Interviewer: The target is a rubredoxin-like domain-containing protein from Bacillaceae.

Target sequence: MLSYRFRKEYYYCSSCDEQFTTDELDGSVEPEWYCPKCKENLDIFALDKDEKLVVQRKYPEDLVVGDRIYVVGYGYHGIHKLMNKNKIKKGYALSLLEHGRLEVAKDQWLNIHEGTWNPSNTSIDLNI

Starting nanobody: QVQLQESGGGLVQPGGSLRLSCAASGRTSRIREMSWFRQAPGKEREFVAVARWKSGKTFYADSVQGRFTVSRDDAKNTVYLQMNSLKPEDTAVYYCAIAEGYSDSPDYDYWGQGTQVTVSA

Co-folded model of the target and the binder:
Amino acid sequence: MLSYRFRKEYYYCSSCDEQFTTDELDGSVEPEWYCPKCKENLDIFALDKDEKLVVQRKYPEDLVVGDRIYVVGYGYHGIHKLMNKNKIKKGYALSLLEHGRLEVAKDQWLNIHEGTWNPSNTSIDLNI
Amino acid sequence: QVQLQESGGGLVQPGGSLRLSCAASGRTSRIREMSWFRQAPGKEREFVAVARWKSGKTFYADSVQGRFTVSRDDAKNTVYLQMNSLKPEDTAVYYCAIAEGYSDSPDYDYWGQGTQVTVSA
């Protein structure tokens, strides 16, 4: 599963050094994964059980080789480096390191792994 | 890889000033922040100041707030630490450090070799 929503998500723009609530993100998170002020990708600080991740959300058109794609499988989670992207009739074919080939539709958004964080000891001043 | 080159240390009298530089070279595209740390003999390394790479926002340790200023030269990938009103307690080896991406670890990814600052009469 690629278009995965975490249990808790906090939205932060590193260029503006500012957190945004879902209300501040123009009524929808999906098309507004961009900072409403500077339009750079938001860093999404996520919590989901044992997972404490920072991700950015991208459509396949915006993926670049080297992006680390978060994949949720039945009974597992994995982060796989994008090795190659080819346009196909219905979207894109992605070659993922240690996962293989995956076909995605143009509107299939993905979580791109940007790191980890600790809610109790973050250098970013988030309102959690 | 990123390489860091510190400069500007030396001997100065109490109340004096020094300006440290930290130049980053190599692959700098993922830098999230650049920080200054210091370590006095027999003490643990301590945080001094940080500049966030994209926003330019700065933060300071309480012990240096109002006396030290961090600035950045984007064109040169260089961060400066202006140290004013220096005290003997500021005597230490000063290190710059770079964090790339996000981590739940307090460790920085790359460190400079350090530059000695000595504040003595």

All structures and binding effects here are computed predictions, not measurements.

Numbering each chain sequentially, is the nanobody mutant S55E, K57H an improvement or a regression?

Designer: A predicted regression. In CDR2, Lys57 originally forms a salt bridge with target Asp17, which Ser55 grazes. The mutant cannot be placed reliably, but removing a positive charge and adding a negative one probably suits that aspartate poorly.

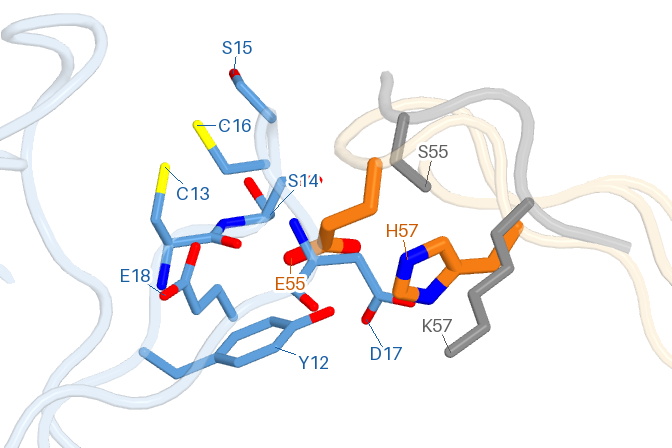
S55E and K57H overlaid on the earlier pose near target Ser14, Ser15 and Asp17, with old side chains gray, new ones orange and target residues blue. Here and below, any dashes link polar atoms that lie close in one sampled model; the description keeps to bonds found in a majority of the models.

Interviewer: Can G101R be regarded as beneficial?

Designer: Yes, it is predicted to help, and it carries forward. Gly101 in CDR3 only brushes target Glu114, whereas arginine rests against target Arg68 and Gly115 and hydrogen-bonds to His113. These contacts apparently outweigh the repulsion from Arg68.

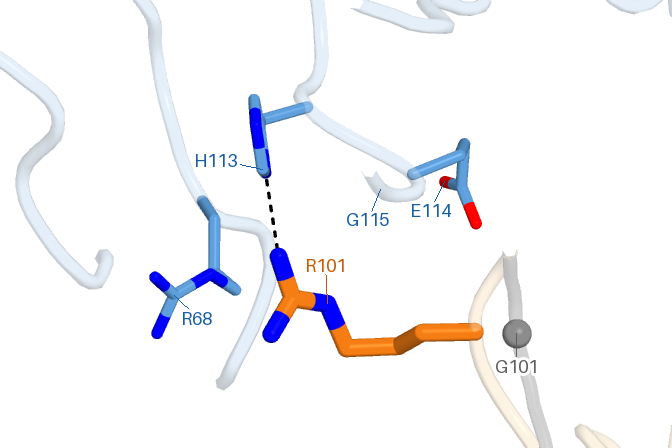
G101R beside target Arg68, His113, Glu114 and Gly115.

Interviewer: Would you expect S55G with S103P to destabilise the complex?

Designer: Yes, likely severely, and no dependable pose emerges. Binder Ser55 lies against target Asp17, while Ser103 pairs its backbone with target Thr116. Proline lacks an amide hydrogen and could disrupt that pairing, though either mutation may contribute.

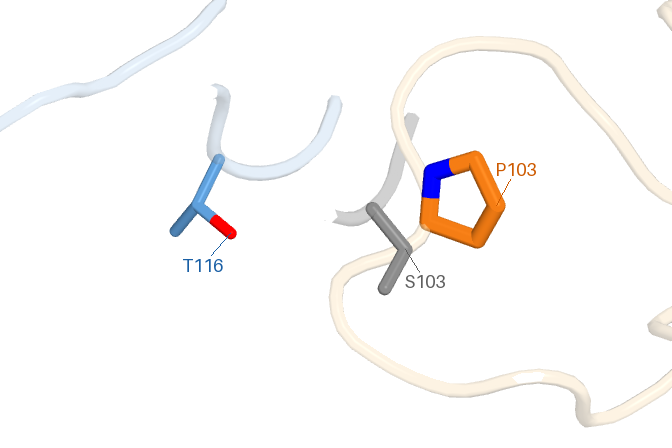
S103P beside target Thr116.

Interviewer: How does K54I with R101V fare against the best design so far?

Designer: It is predicted to fare far worse. Binder Lys54 touches target Ser15, and Arg101 hydrogen-bonds to target His113. The new contacts are uncertain, but both replacements give up reach and polarity.

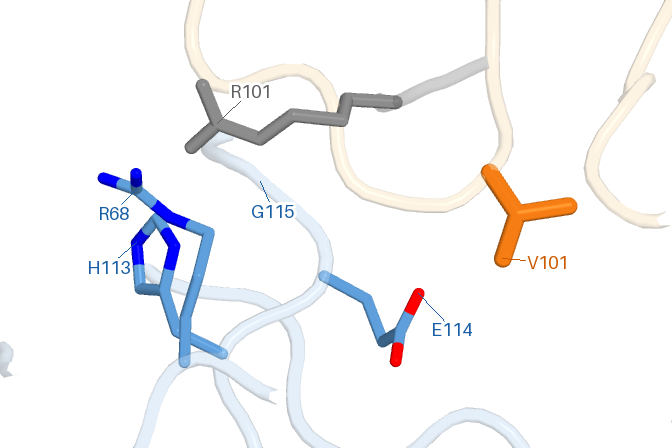
R101V overlaid on the earlier pose near target Arg68 and His113.

Interviewer: Do S55T, Y102F and S103D make a weaker binder?

Designer: Yes, a much weaker one in the prediction, with no clear pose. Binder Tyr102 nestles against target Phe45 and Val54 and hydrogen-bonds to Asp43. Phenylalanine lacks the hydroxyl for that bond, but its effect cannot be separated from the other mutations.

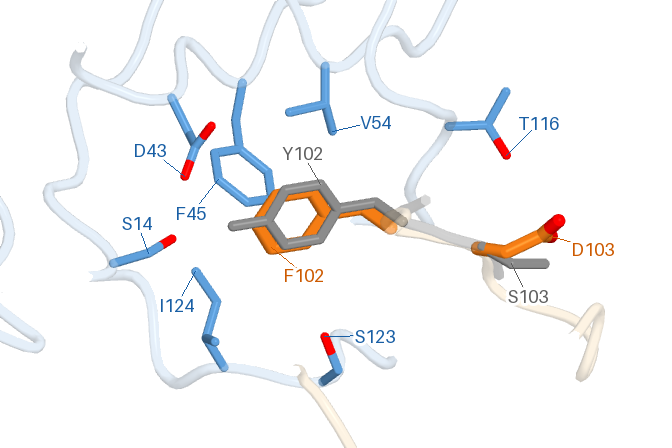
Y102F and S103D near target Asp43, Phe45, Val54 and Thr116.

Interviewer: Is E33L an improvement or a regression?

Designer: A large predicted regression. Glu33 in CDR1 has no lasting contact with the target, and the mutant has no trustworthy pose, so the contacts do not explain it.

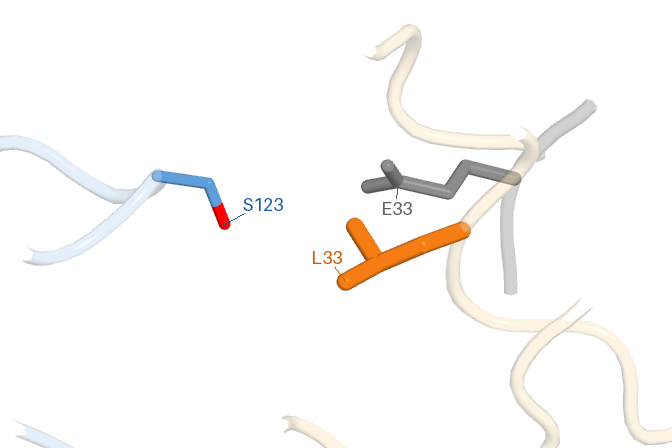
E33L with target Ser123.

Interviewer: Is R30K with Y102L beneficial?

Designer: No, it is modelled as highly detrimental, with its placement unresolved. Binder Arg30 has no steady partner here, so I suspect the loss of Tyr102's ring and hydroxyl, although this pair does not isolate it.

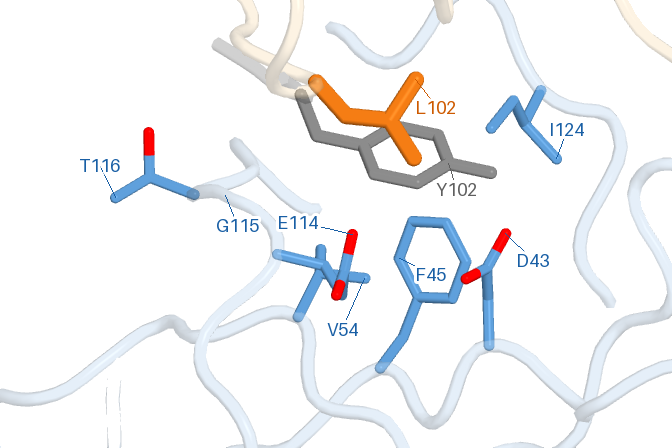
Y102L among target Asp43, Phe45 and Val54.

Interviewer: Would R30N, K54S and R101G destabilise the complex?

Designer: Yes, likely by a lot. No convincing pose results. Returning to glycine removes the side chain that reaches target His113, and shortening binder Lys54 may also cost its contact with target Ser15.

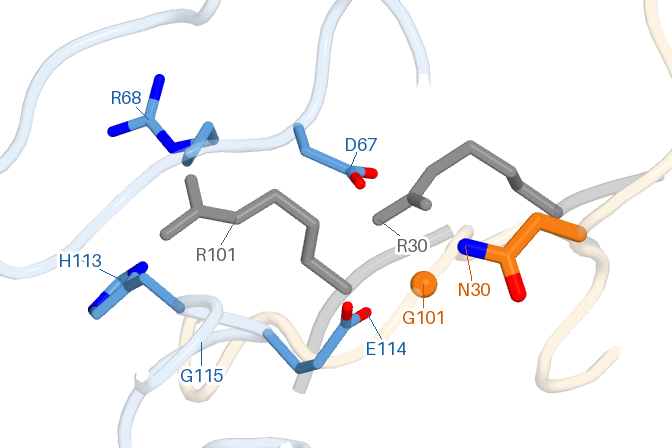
R101G and R30N overlaid on the earlier pose near target Asp67, Arg68 and His113.

Interviewer: How does R32Y with K54R fare?

Designer: Far worse, by prediction. Arg32 in CDR1 forms salt bridges with target Asp43 and Glu114, which tyrosine cannot replace. K54R keeps its charge, but without a reliable pose, either mutation could be responsible.

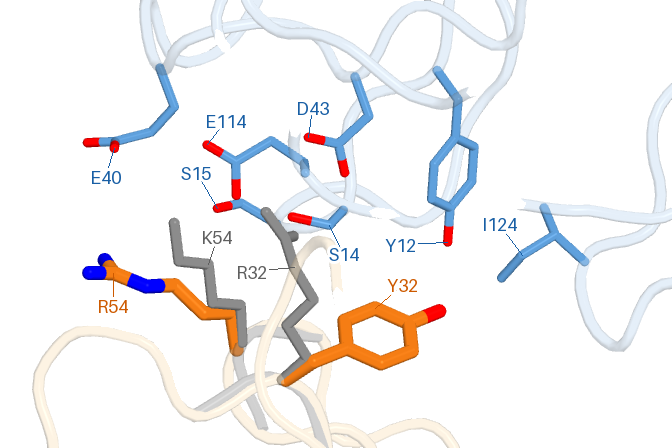
R32Y and K54R overlaid on the earlier pose near target Ser15, Glu40, Asp43 and Glu114.

Interviewer: Do R32N, K54E and S55T weaken binding?

Designer: Yes, predicted binding is far weaker, and the pose is uncertain. Binder Arg32's salt bridges are again removed, and position 54 turns negative, probably a poor match for this acidic surface.

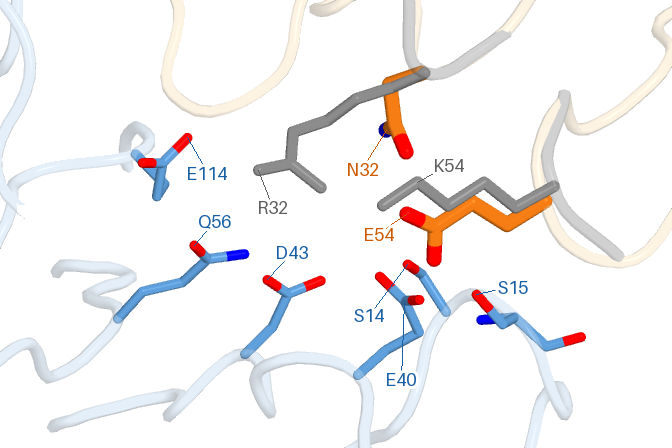
R32N and K54E overlaid on the earlier pose near target Glu40, Asp43 and Glu114.

Interviewer: Is D104E with P106G an improvement or a regression?

Designer: A large predicted improvement, and both CDR3 mutations are kept. Like Asp104, Glu104 lies against target Trp117 and Asn118, but the longer side chain reaches target Lys52 for a salt bridge, and its backbone pairs with Thr116. Binder Arg30 also gains a salt bridge with target Asp67. Position 106 makes no steady contact before or after, though glycine may let the loop settle differently.

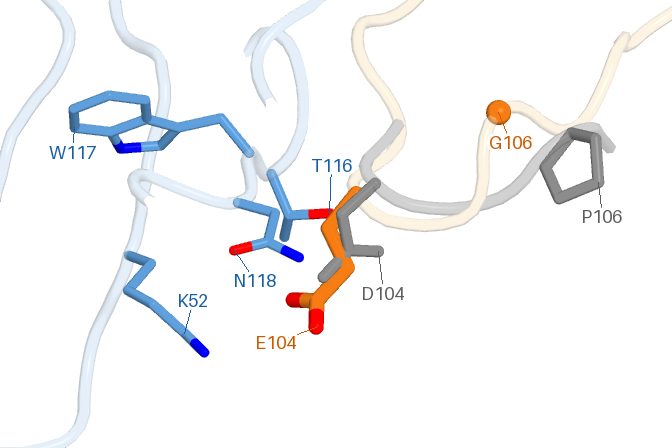
D104E and P106G with target Lys52, Thr116, Trp117 and Asn118.

Interviewer: Can R32L, E33L and R52K together be regarded as beneficial?

Designer: Yes, they are predicted to help, giving the best design so far. The pose shifts, and binder position 52 in CDR2 trades a hydrogen bond to target Ser123's backbone for a salt bridge with Asp17. Binder Arg30 leaves target Asp67 for Asp43 and Ser14.

Binder positions 32 and 33 have no stable contacts before or after. Arg32 has already lost its salt bridges, which may make it replaceable. E33L, harmful alone earlier, is accommodated here for reasons the contacts do not reveal.

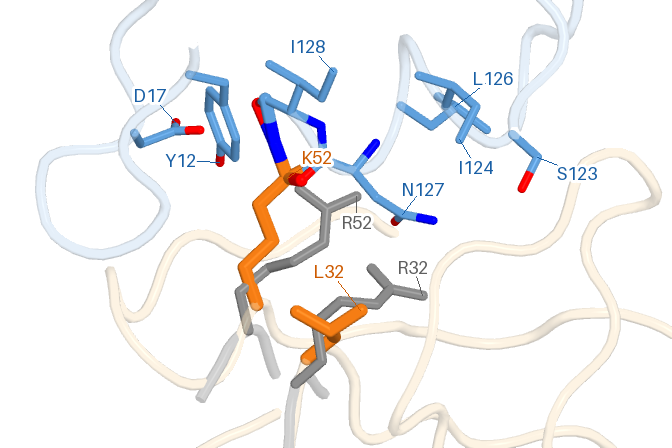
R52K and R32L with target Tyr12, Asp17, Ser123 and Ile124.

Interviewer: Would you expect S55G alone to destabilise the complex?

Designer: Yes, the complex is likely destabilised. Binder Ser55 now shares a backbone hydrogen bond with target Ser14, whereas glycine merely skims Ser15. Binder Lys54 also loses its contact with target Ser14 and its salt bridge with Glu40, suggesting that glycine loosens the loop.

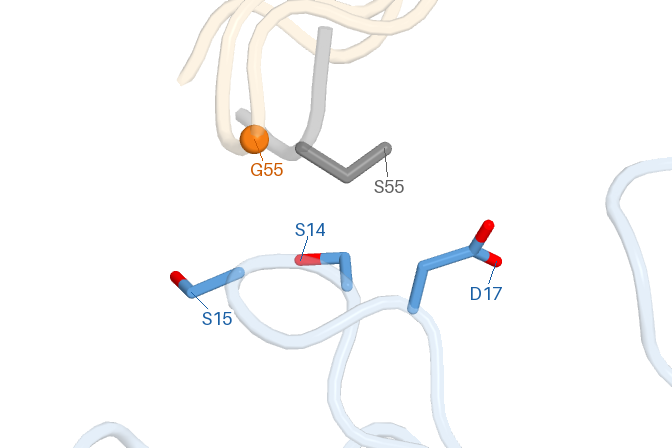
S55G near target Ser14, Ser15 and Asp17.

Interviewer: How does E104D fare?

Designer: About equally in the prediction, so Glu104 stays. Aspartate loses the salt bridge with target Lys52 but retains the backbone bonds and packing along Thr116 to Asn118. That bridge therefore seems dispensable here, and the earlier gain may owe something to P106G, which is never tested alone.

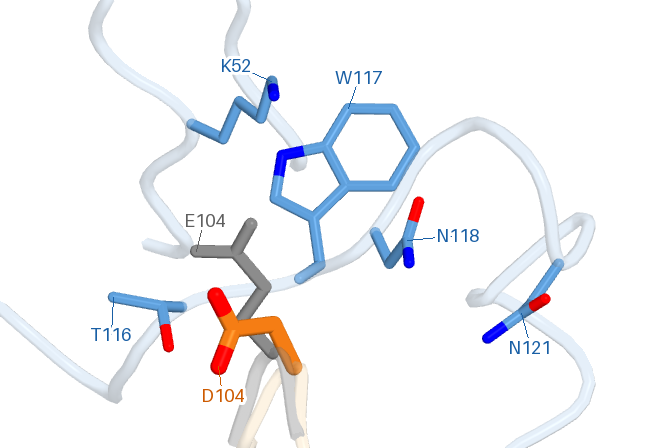
E104D near target Lys52, Thr116, Trp117 and Asn118.

Interviewer: Does F59V make a weaker binder?

Designer: No, predicted binding is essentially unchanged, and Phe59 stays. This CDR2 residue only grazes target Asn127 and Ile128, so little seems lost when valine makes no steady contact.

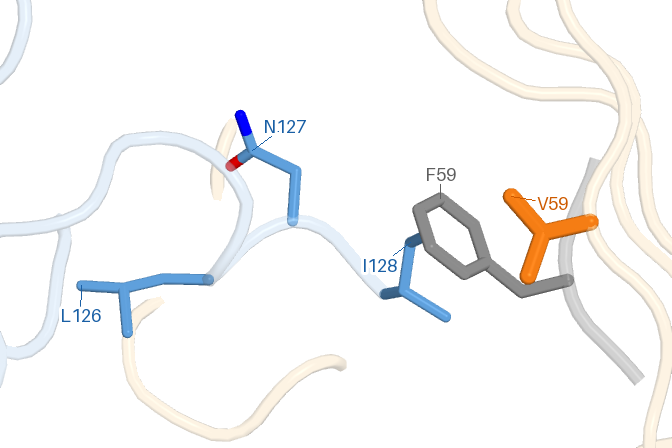
F59V near target Leu126, Asn127 and Ile128.

Interviewer: Which design is best overall?

Designer: The one carrying R32L, E33L, R52K, G101R, D104E and P106G. It is predicted to bind far better than the start, with moderate confidence in its modelled interface.

Final sequence: QVQLQESGGGLVQPGGSLRLSCAASGRTSRILLMSWFRQAPGKEREFVAVAKWKSGKTFYADSVQGRFTVSRDDAKNTVYLQMNSLKPEDTAVYYCAIAERYSESGDYDYWGQGTQVTVSA

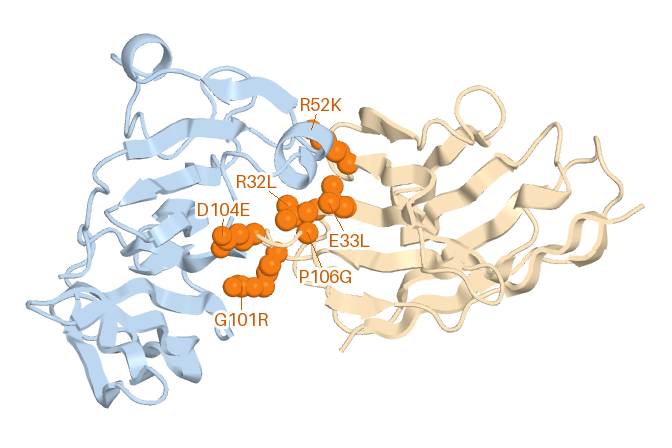
The final complex, with the target pale blue, the binder pale orange and side chains that differ from the start as orange spheres.

Interviewer: What does this target want from a binder?

Designer: The predictions favor a CDR3 whose residues 102 to 104 pair backbones with the target strand at Glu114 and Thr116. Arginine at 101 supplies reach and hydrogen bonding to target His113, while tyrosine at 102 offers a ring for target Phe45 and Val54 and a hydroxyl for Asp43. Binder position 104 accepts either acidic residue alongside Gly106.

They also favor positive side chains facing the target's acids: binder Arg30 for Asp43 and Glu114, binder Lys52 and Lys57 for Asp17, and binder Lys54 for Glu40, apparently supported by Ser55. Position 59 tolerates a smaller side chain, and the leucines at 32 and 33 are supported only together with R52K.

The predictions argue against glycine at 55 and against E33L alone. Less certainly, since the evidence comes from combined mutations, they disfavor added acids at 54 or 55, proline at 103, and replacing Arg101 or Tyr102.